Scientist: The target is the KANL3/Tex30 alpha/beta hydrolase-like domain-containing protein from Candidatus Woesebacteria, possibly just one domain of it: MNLILLGGNGVDNKDWIEEIELILKPYFKSTQIQYYDHWKSGTELINLNKEVDKLIKNINLKAKYIIFAKSVGSLVATKAIFDEKILPIKCFFVGVPVHWAYKHNFDINKWFKNLKVPLTIIQHTNDPITSAKELKIFLKAEGVINYNLVEWPGNDHFYKELDRIKTFVINTAK

The starting binder is a nanobody, numbered sequentially along its chain: QVQLVESGGGLVQAEGSLRLSCLVSGDVPDVWSEGWYRQAPGKQREFVARITFTGRIKYADSVRGRFTISKDNSKKTLYLQMGSLQPEDTAVYYCRLAAYLAYWGQGTQVTVSS

Structure prediction before any mutation:
């Protein structure tokens, strides 16, 4: 099984996704991080359309793959699926950033609407960008039914529980 | 309010050394990473060095072996020791803290003469 890894917006999310790749790499046939163009400066907002186009060029669309995405990475994945450019077997999302997407005028409602790809989502109870409760309401409102929302105690958007995330992913990627 | 104040910049001859400091004032809970970036005239801001949330130290290839990042938590200060400076290191150097938001200093000028 091939694993595609999508980090969050800031360059600190590059470090986070690299740590995740390091601990997951032994359990997958291949792992691949998409390195966002704006990470070179560390100051710019993601260009979502460019990153979706780049993702399509850089992955083997004919192989079976799973997407693991942190925060803004979930927007890259869902837009690519919405545009019918990728079809992963399943997605793991960590910290889906609904209100951040609204603030930056990203059409997250459209991209999640009636999404059928199986989702597993890890969300902190009191994530300051989007709480687990708010996310559940959002998913229901957009008609997403094929999901497992895993709520963990927490009040941050960092998700530093790397070993717990590893264990959860390897147990559910079967 | 979080404020970052860089100091230690200046004019130095090639092969010289400088030590930059970044004093963090205010209360920044849950610091994610701490780092240095630089911007030369007419160029994009670029990464120089950072300390990650797991304590790993990362350097841009252009500075590896010449620059050393460190911090002193008791003084709330991030440092960049720059050695073997070259004219291409001339830039405004910015301190950055990542937490929930990214915080930037105002920058300090480093000029390396040949």
């Amino acid at each position: 099984m091939n694993l595609i890894l999508l980090g969050g917006n800031g360059v600190d999310n590059k470090d986070w996704i690299e740590e995740i790749e390091l601990i997951l790499k032994p359990y997958f046939k291949s792992t691949q991080i998409q390195y966002y163009d704006h990470w070179k400066s560390g100051t710019e907002l993601i260009n979502l359309n460019k990153e979706v186009d780049k993702l399509i060029k850089n992955i083997n669309l004919k192989a079976k793959y799973i997407i693991f995405a942190k925060s803004v990475g979930s927007l890259v994945a869902t837009k690519a699926i919405f545009d019918e450019k990728i079809l992963p077997i399943k997605c793991f999302f960590v910290g889906v950033p609904v209100h951040w997407a609204y603030k930056h005028n990203f059409d997250i409602n459209k991209w999640f609407k009636n999404l059928k790809v199986p989702l597993t989502i890890i969300q902190h109870t009191n994530d300051p960008i989007t709480s687990a409760k708010e996310l559940k309401i959002f998913l229901k409102a957009e008609g997403v039914i094929n999901y497992n929302l895993v709520e963990w105690p927490g009040n941050d958007h960092f998700y530093k529980e790397l070993d717990r995330i590893k264990t959860f992913v390897i147990n559910t990627a079967k | 309010q979080v404020q970052l104040v860089e100091s230690g910049g200046g004019l130095v001859q090639a092969e010289g050394s400088l030590r930059l400091s970044c004093l963090v004032s205010g209360d920044v809970p849950d610091v994610w990473s701490e780092g240095w970036y630089r911007q030369a005239p007419g160029k994009q801001r670029e990464f120089v060095a950072r300390i990650t949330f797991t304590g790993r130290i990362k350097y841009a290839d252009s500075v590896r072996g010449r620059f050393t990042i460190s911090k002193d938590n008791s003084k709330k200060t991030l440092y960049l020791q720059m050695g073997s400076l070259q004219p291409e290191d001339t830039a405004v150097y910015y301190c950055r803290l990542a937490a929930y938001l990214a915080y930037w200093g105002q920058g300090t000028q480093v000029t390396v003469s040949s």

Colleague: All structures here, and all verdicts on whether binding rises, falls or holds, are computed rather than measured.

Scientist: Is V to E at position 31 of the binder expected to increase affinity?

Colleague: No, a decrease is expected. V31, in CDR1, only grazes the target's K160. Glutamate might seem a natural partner for that lysine, but the variant has no reliable binding pose, leaving the cause unclear.

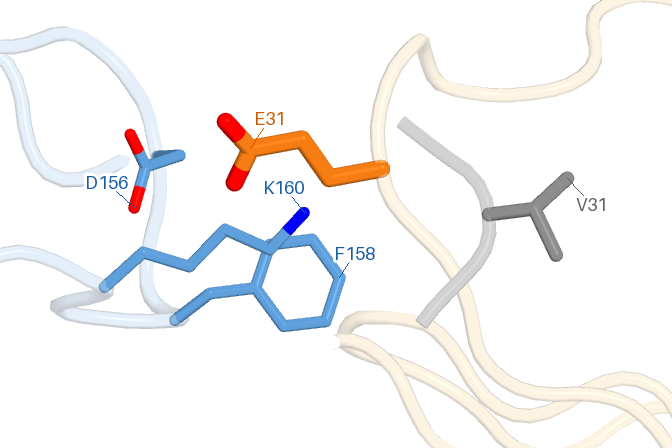
V to E at position 31, with the old side chain gray, the new one orange, and target residues D156, F158 and K160 blue. In every panel, a dashed line is a polar contact in that particular model; the text goes by what most predictions agree on, which may be fewer bonds.

Scientist: Would K to S at position 58 be a step backward?

Colleague: Yes, predicted binding worsens. K58, in CDR2, forms a salt bridge with the target's E18. Serine is short and uncharged, which may be why this variant cannot be placed with confidence.

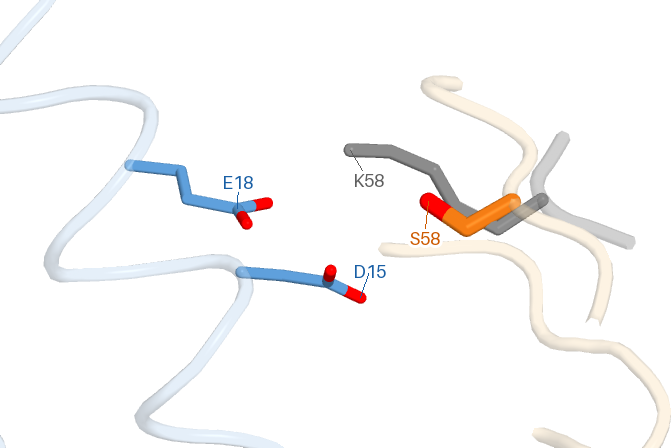
K to S at position 58, with target residues D15 and E18.

Scientist: Is the binder improved by D to P at position 30?

Colleague: It appears not; modelled binding weakens. D30 rests against the target's F158. Proline restricts the backbone and could reshape CDR1, though the variant's pose is too uncertain to tell.

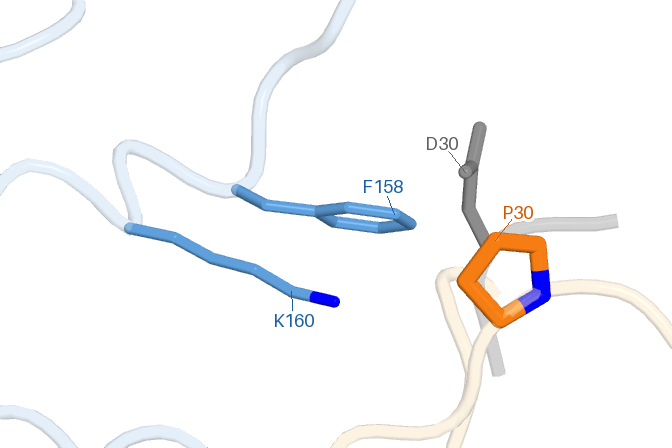
D to P at position 30, with target residues F158 and K160.

Scientist: Does K to Y at position 58 make the binder stick better?

Colleague: No, it is predicted to bind worse, and no dependable pose emerges. Tyrosine is much larger than serine but equally unable to form a salt bridge with the target's E18, suggesting that charge matters here.

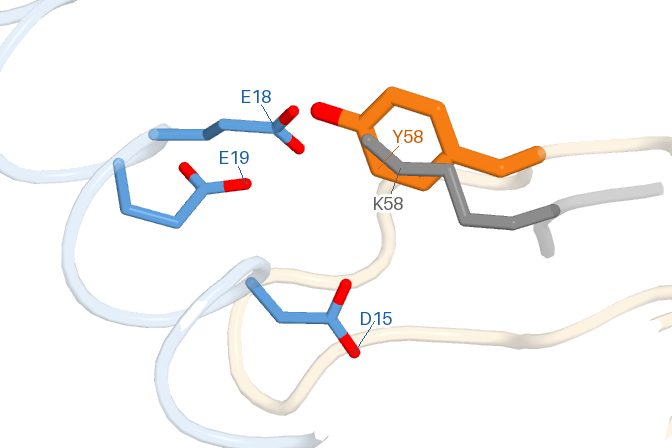
K to Y at position 58, with target residues D15, E18 and E19.

Scientist: Should R to L at position 56 raise affinity?

Colleague: No, a drop is expected. R56, in CDR2, lies against the target's E19 and forms a salt bridge with it. Leucine offers only hydrocarbon to that acid, which may explain why the pose becomes uncertain.

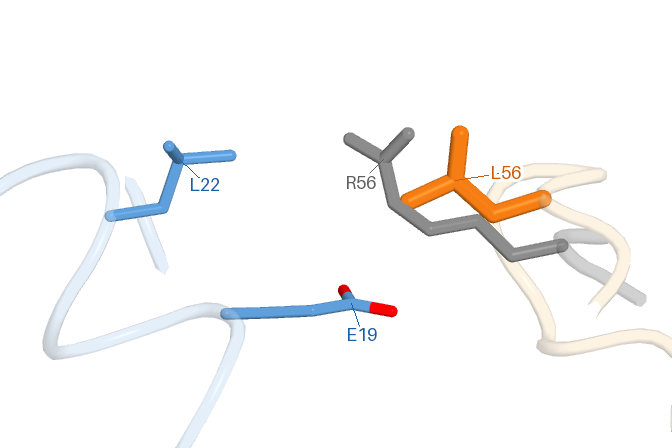
R to L at position 56, with target residues E19 and L22.

Scientist: Would T to Y at position 52 set the binder back?

Colleague: Yes, computed binding worsens. T52, in CDR2, sits against D15 on a target helix. A long, rigid aromatic side chain may not fit there, but there is no trustworthy pose to confirm it.

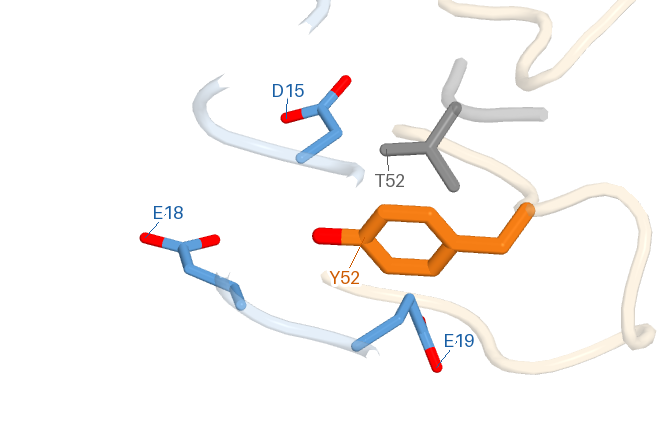
T to Y at position 52, with target residues D15, E18 and E19.

Scientist: Is Y to E at position 100 an improvement?

Colleague: It appears so in the predictions, and this variant becomes the parent. Y100, in CDR3, touches the target's I129, whereas E100 meets its H157. Glutamate can suit a histidine neighbour, but no hydrogen bond or salt bridge appears, so the contacts hardly explain the gain.

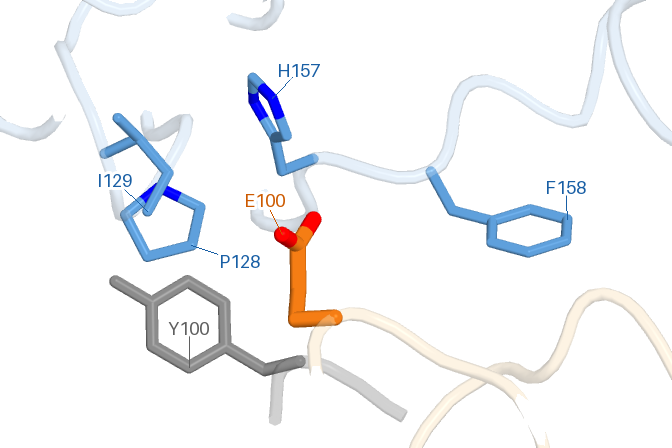
Y to E at position 100, with target residues P128, I129, H157 and F158.

Scientist: Does F to Y at position 53 tighten the new parent's hold?

Colleague: No, predicted binding is far worse. F53, in CDR2, nestles among the target's W16, E19, F158 and L162, a largely hydrophobic patch. One added hydroxyl leaves no credible pose, perhaps because it is crowded or buried without a partner.

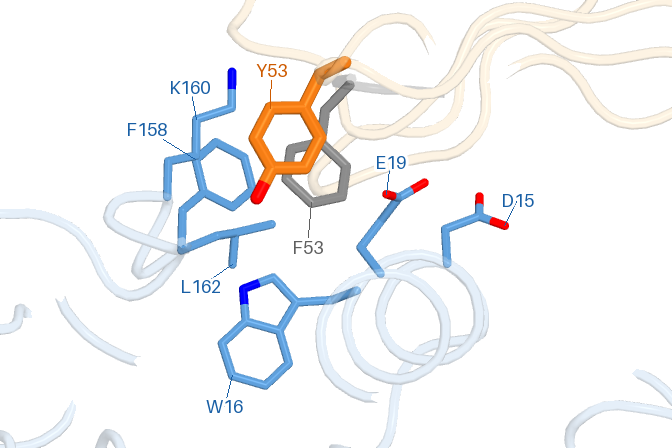
F to Y at position 53, with target residues including W16, E19, F158 and L162.

Scientist: Is F to D at position 53 expected to increase affinity?

Colleague: No, a large decrease is expected, again without a convincing pose. Aspartate gives up the ring and would bring negative charge beside the target's E19. Both mutations suggest that this patch needs a nonpolar occupant.

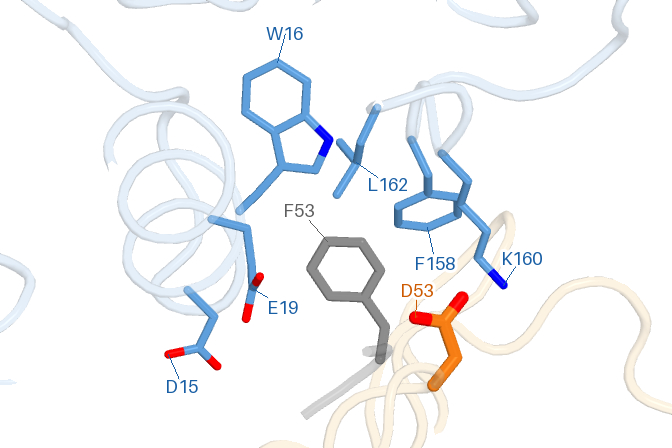
F to D at position 53, with target residues including W16, E19, F158 and L162.

Scientist: Would R to A at position 50 be a step backward?

Colleague: Yes, a big one in the predictions. R50, in CDR2, forms a salt bridge with the target's D15 while lying near its positively charged K14. Alanine removes both interactions and the pose becomes unreliable, so the attraction probably outweighs the repulsion.

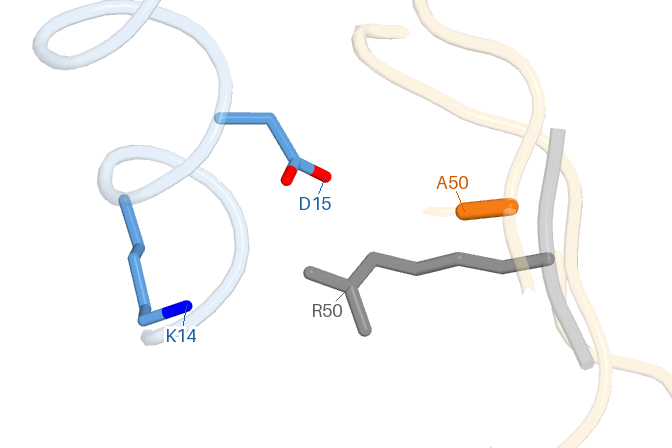
R to A at position 50, with target residues K14 and D15.

Scientist: Is the binder improved by R to K at position 56?

Colleague: It appears not; predicted binding barely changes, and the parent stays. Lysine keeps both the packing and the salt bridge with the target's E19, which suggests that leucine lacked the needed charge. Elsewhere, the binder's D30, K58 and A98 lose contacts with the target's F158, D15 and D12 respectively, at little apparent cost.

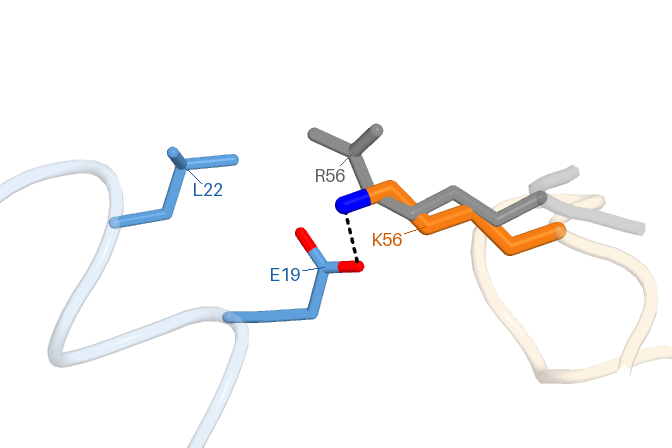
R to K at position 56, with target residues E19 and L22.

Scientist: With E100 in place, does V to E at position 31 make the binder stick better?

Colleague: No, modelled binding again worsens. V31 only brushes the target's F158 in this parent, while E31 presses against F158 and K160 without forming a salt bridge. Meanwhile the binder's D30 and W32 lose F158, and W32 also loses the target's W16. Glutamate may be unsettling its neighbours in CDR1.

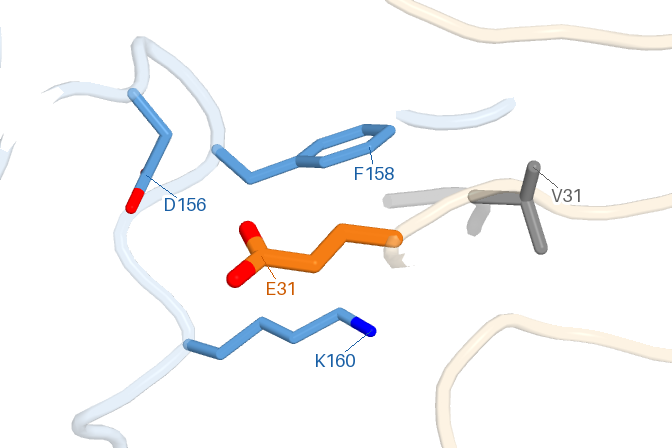
V to E at position 31 in the E100 parent, with target residues D156, F158 and K160.

Scientist: Should T to I at position 52 increase affinity?

Colleague: Yes, a large increase is expected, and this becomes the parent. Isoleucine keeps threonine's contact with the target's D15 and also reaches E19. Branched like threonine but slightly longer and nonpolar, it may fill space along those acids' carbon stems where tyrosine is too bulky.

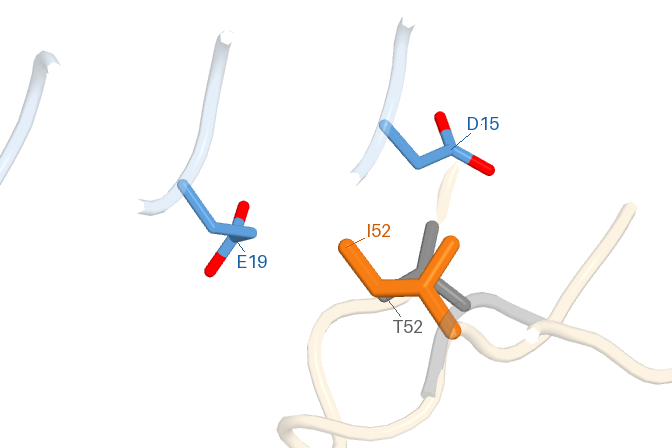
T to I at position 52, with target residues D15 and E19.

Scientist: Would K to G at position 58 set this parent back?

Colleague: Yes, predicted binding falls sharply. K58 here forms salt bridges with both D15 and E18 of the target, while glycine makes no lasting contact. The binder's R50 gains packing against D15, but F53 loses the target's W16 and T54 its packing against E19. As with serine and tyrosine, the missing charge is a likely cause.

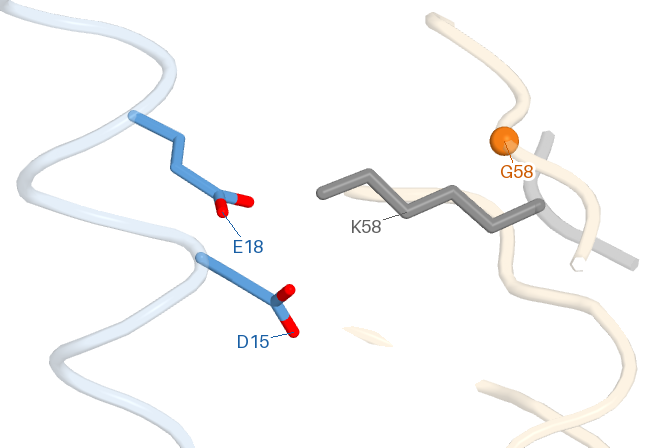
K to G at position 58, with target residues D15 and E18.

Scientist: Is the binder improved by W to R at position 32?

Colleague: It appears so; computed binding strengthens, and the mutation is kept. W32, in CDR1, touches the target's D12 and F158, while R32 touches only F158. Positive charge may suit this acidic surface or the aromatic ring, but no new salt bridge forms, and the contacts alone don't account for the gain.

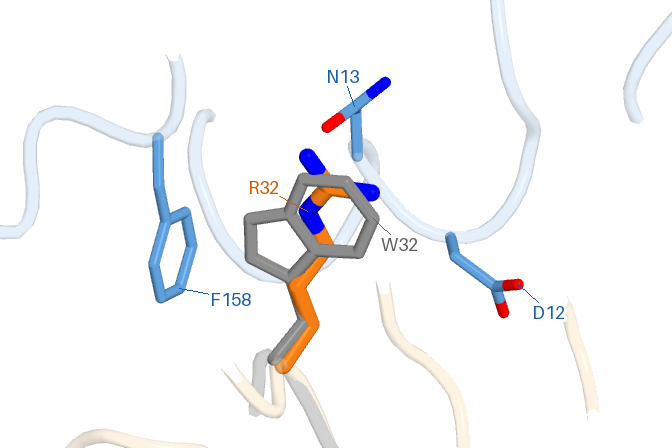
W to R at position 32, with target residues D12, N13 and F158.

Scientist: Which design is best overall?

Colleague: That variant, which combines Y to E at position 100, T to I at position 52 and W to R at position 32. It is predicted to bind far better than the starting nanobody, with a confidently modelled interface: QVQLVESGGGLVQAEGSLRLSCLVSGDVPDVRSEGWYRQAPGKQREFVARIIFTGRIKYADSVRGRFTISKDNSKKTLYLQMGSLQPEDTAVYYCRLAAELAYWGQGTQVTVSS

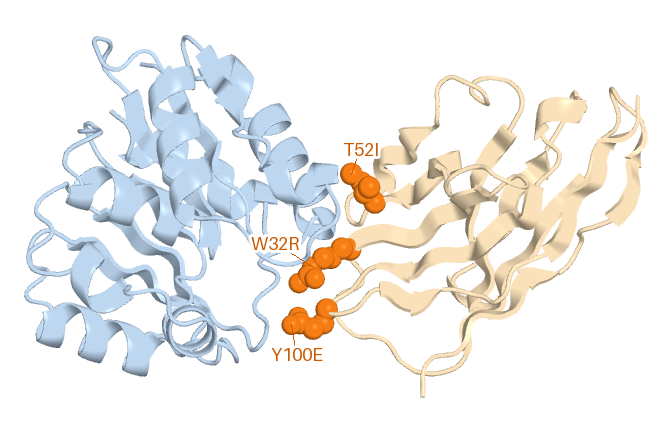
The final complex, with the target pale blue, the binder pale orange and the mutated side chains as orange spheres.

Scientist: What does this target want from a binder?

Colleague: The predictions favor positive side chains facing its helical acids, mostly from CDR2: R50 for D15, R or K at position 56 for E19, and K58 for D15 and E18. The binder's R96 pairs with the target's D12, and T54 hydrogen-bonds to its E19, though neither is varied here.

They also favor nonpolar side chains that fit closely: I52 against the target's D15 and E19, and F53 against its W16, F158, K160 and L162. In CDR1, D30 and R32 contact the target's F158. R32 and E100 are both preferred for unclear reasons, and E100 has no steady target contact in the final model.

The predictions argue against removing the positive charge at binder positions 50, 56 or 58, and against tyrosine at 52, tyrosine or aspartate at 53, proline at 30 and glutamate at 31.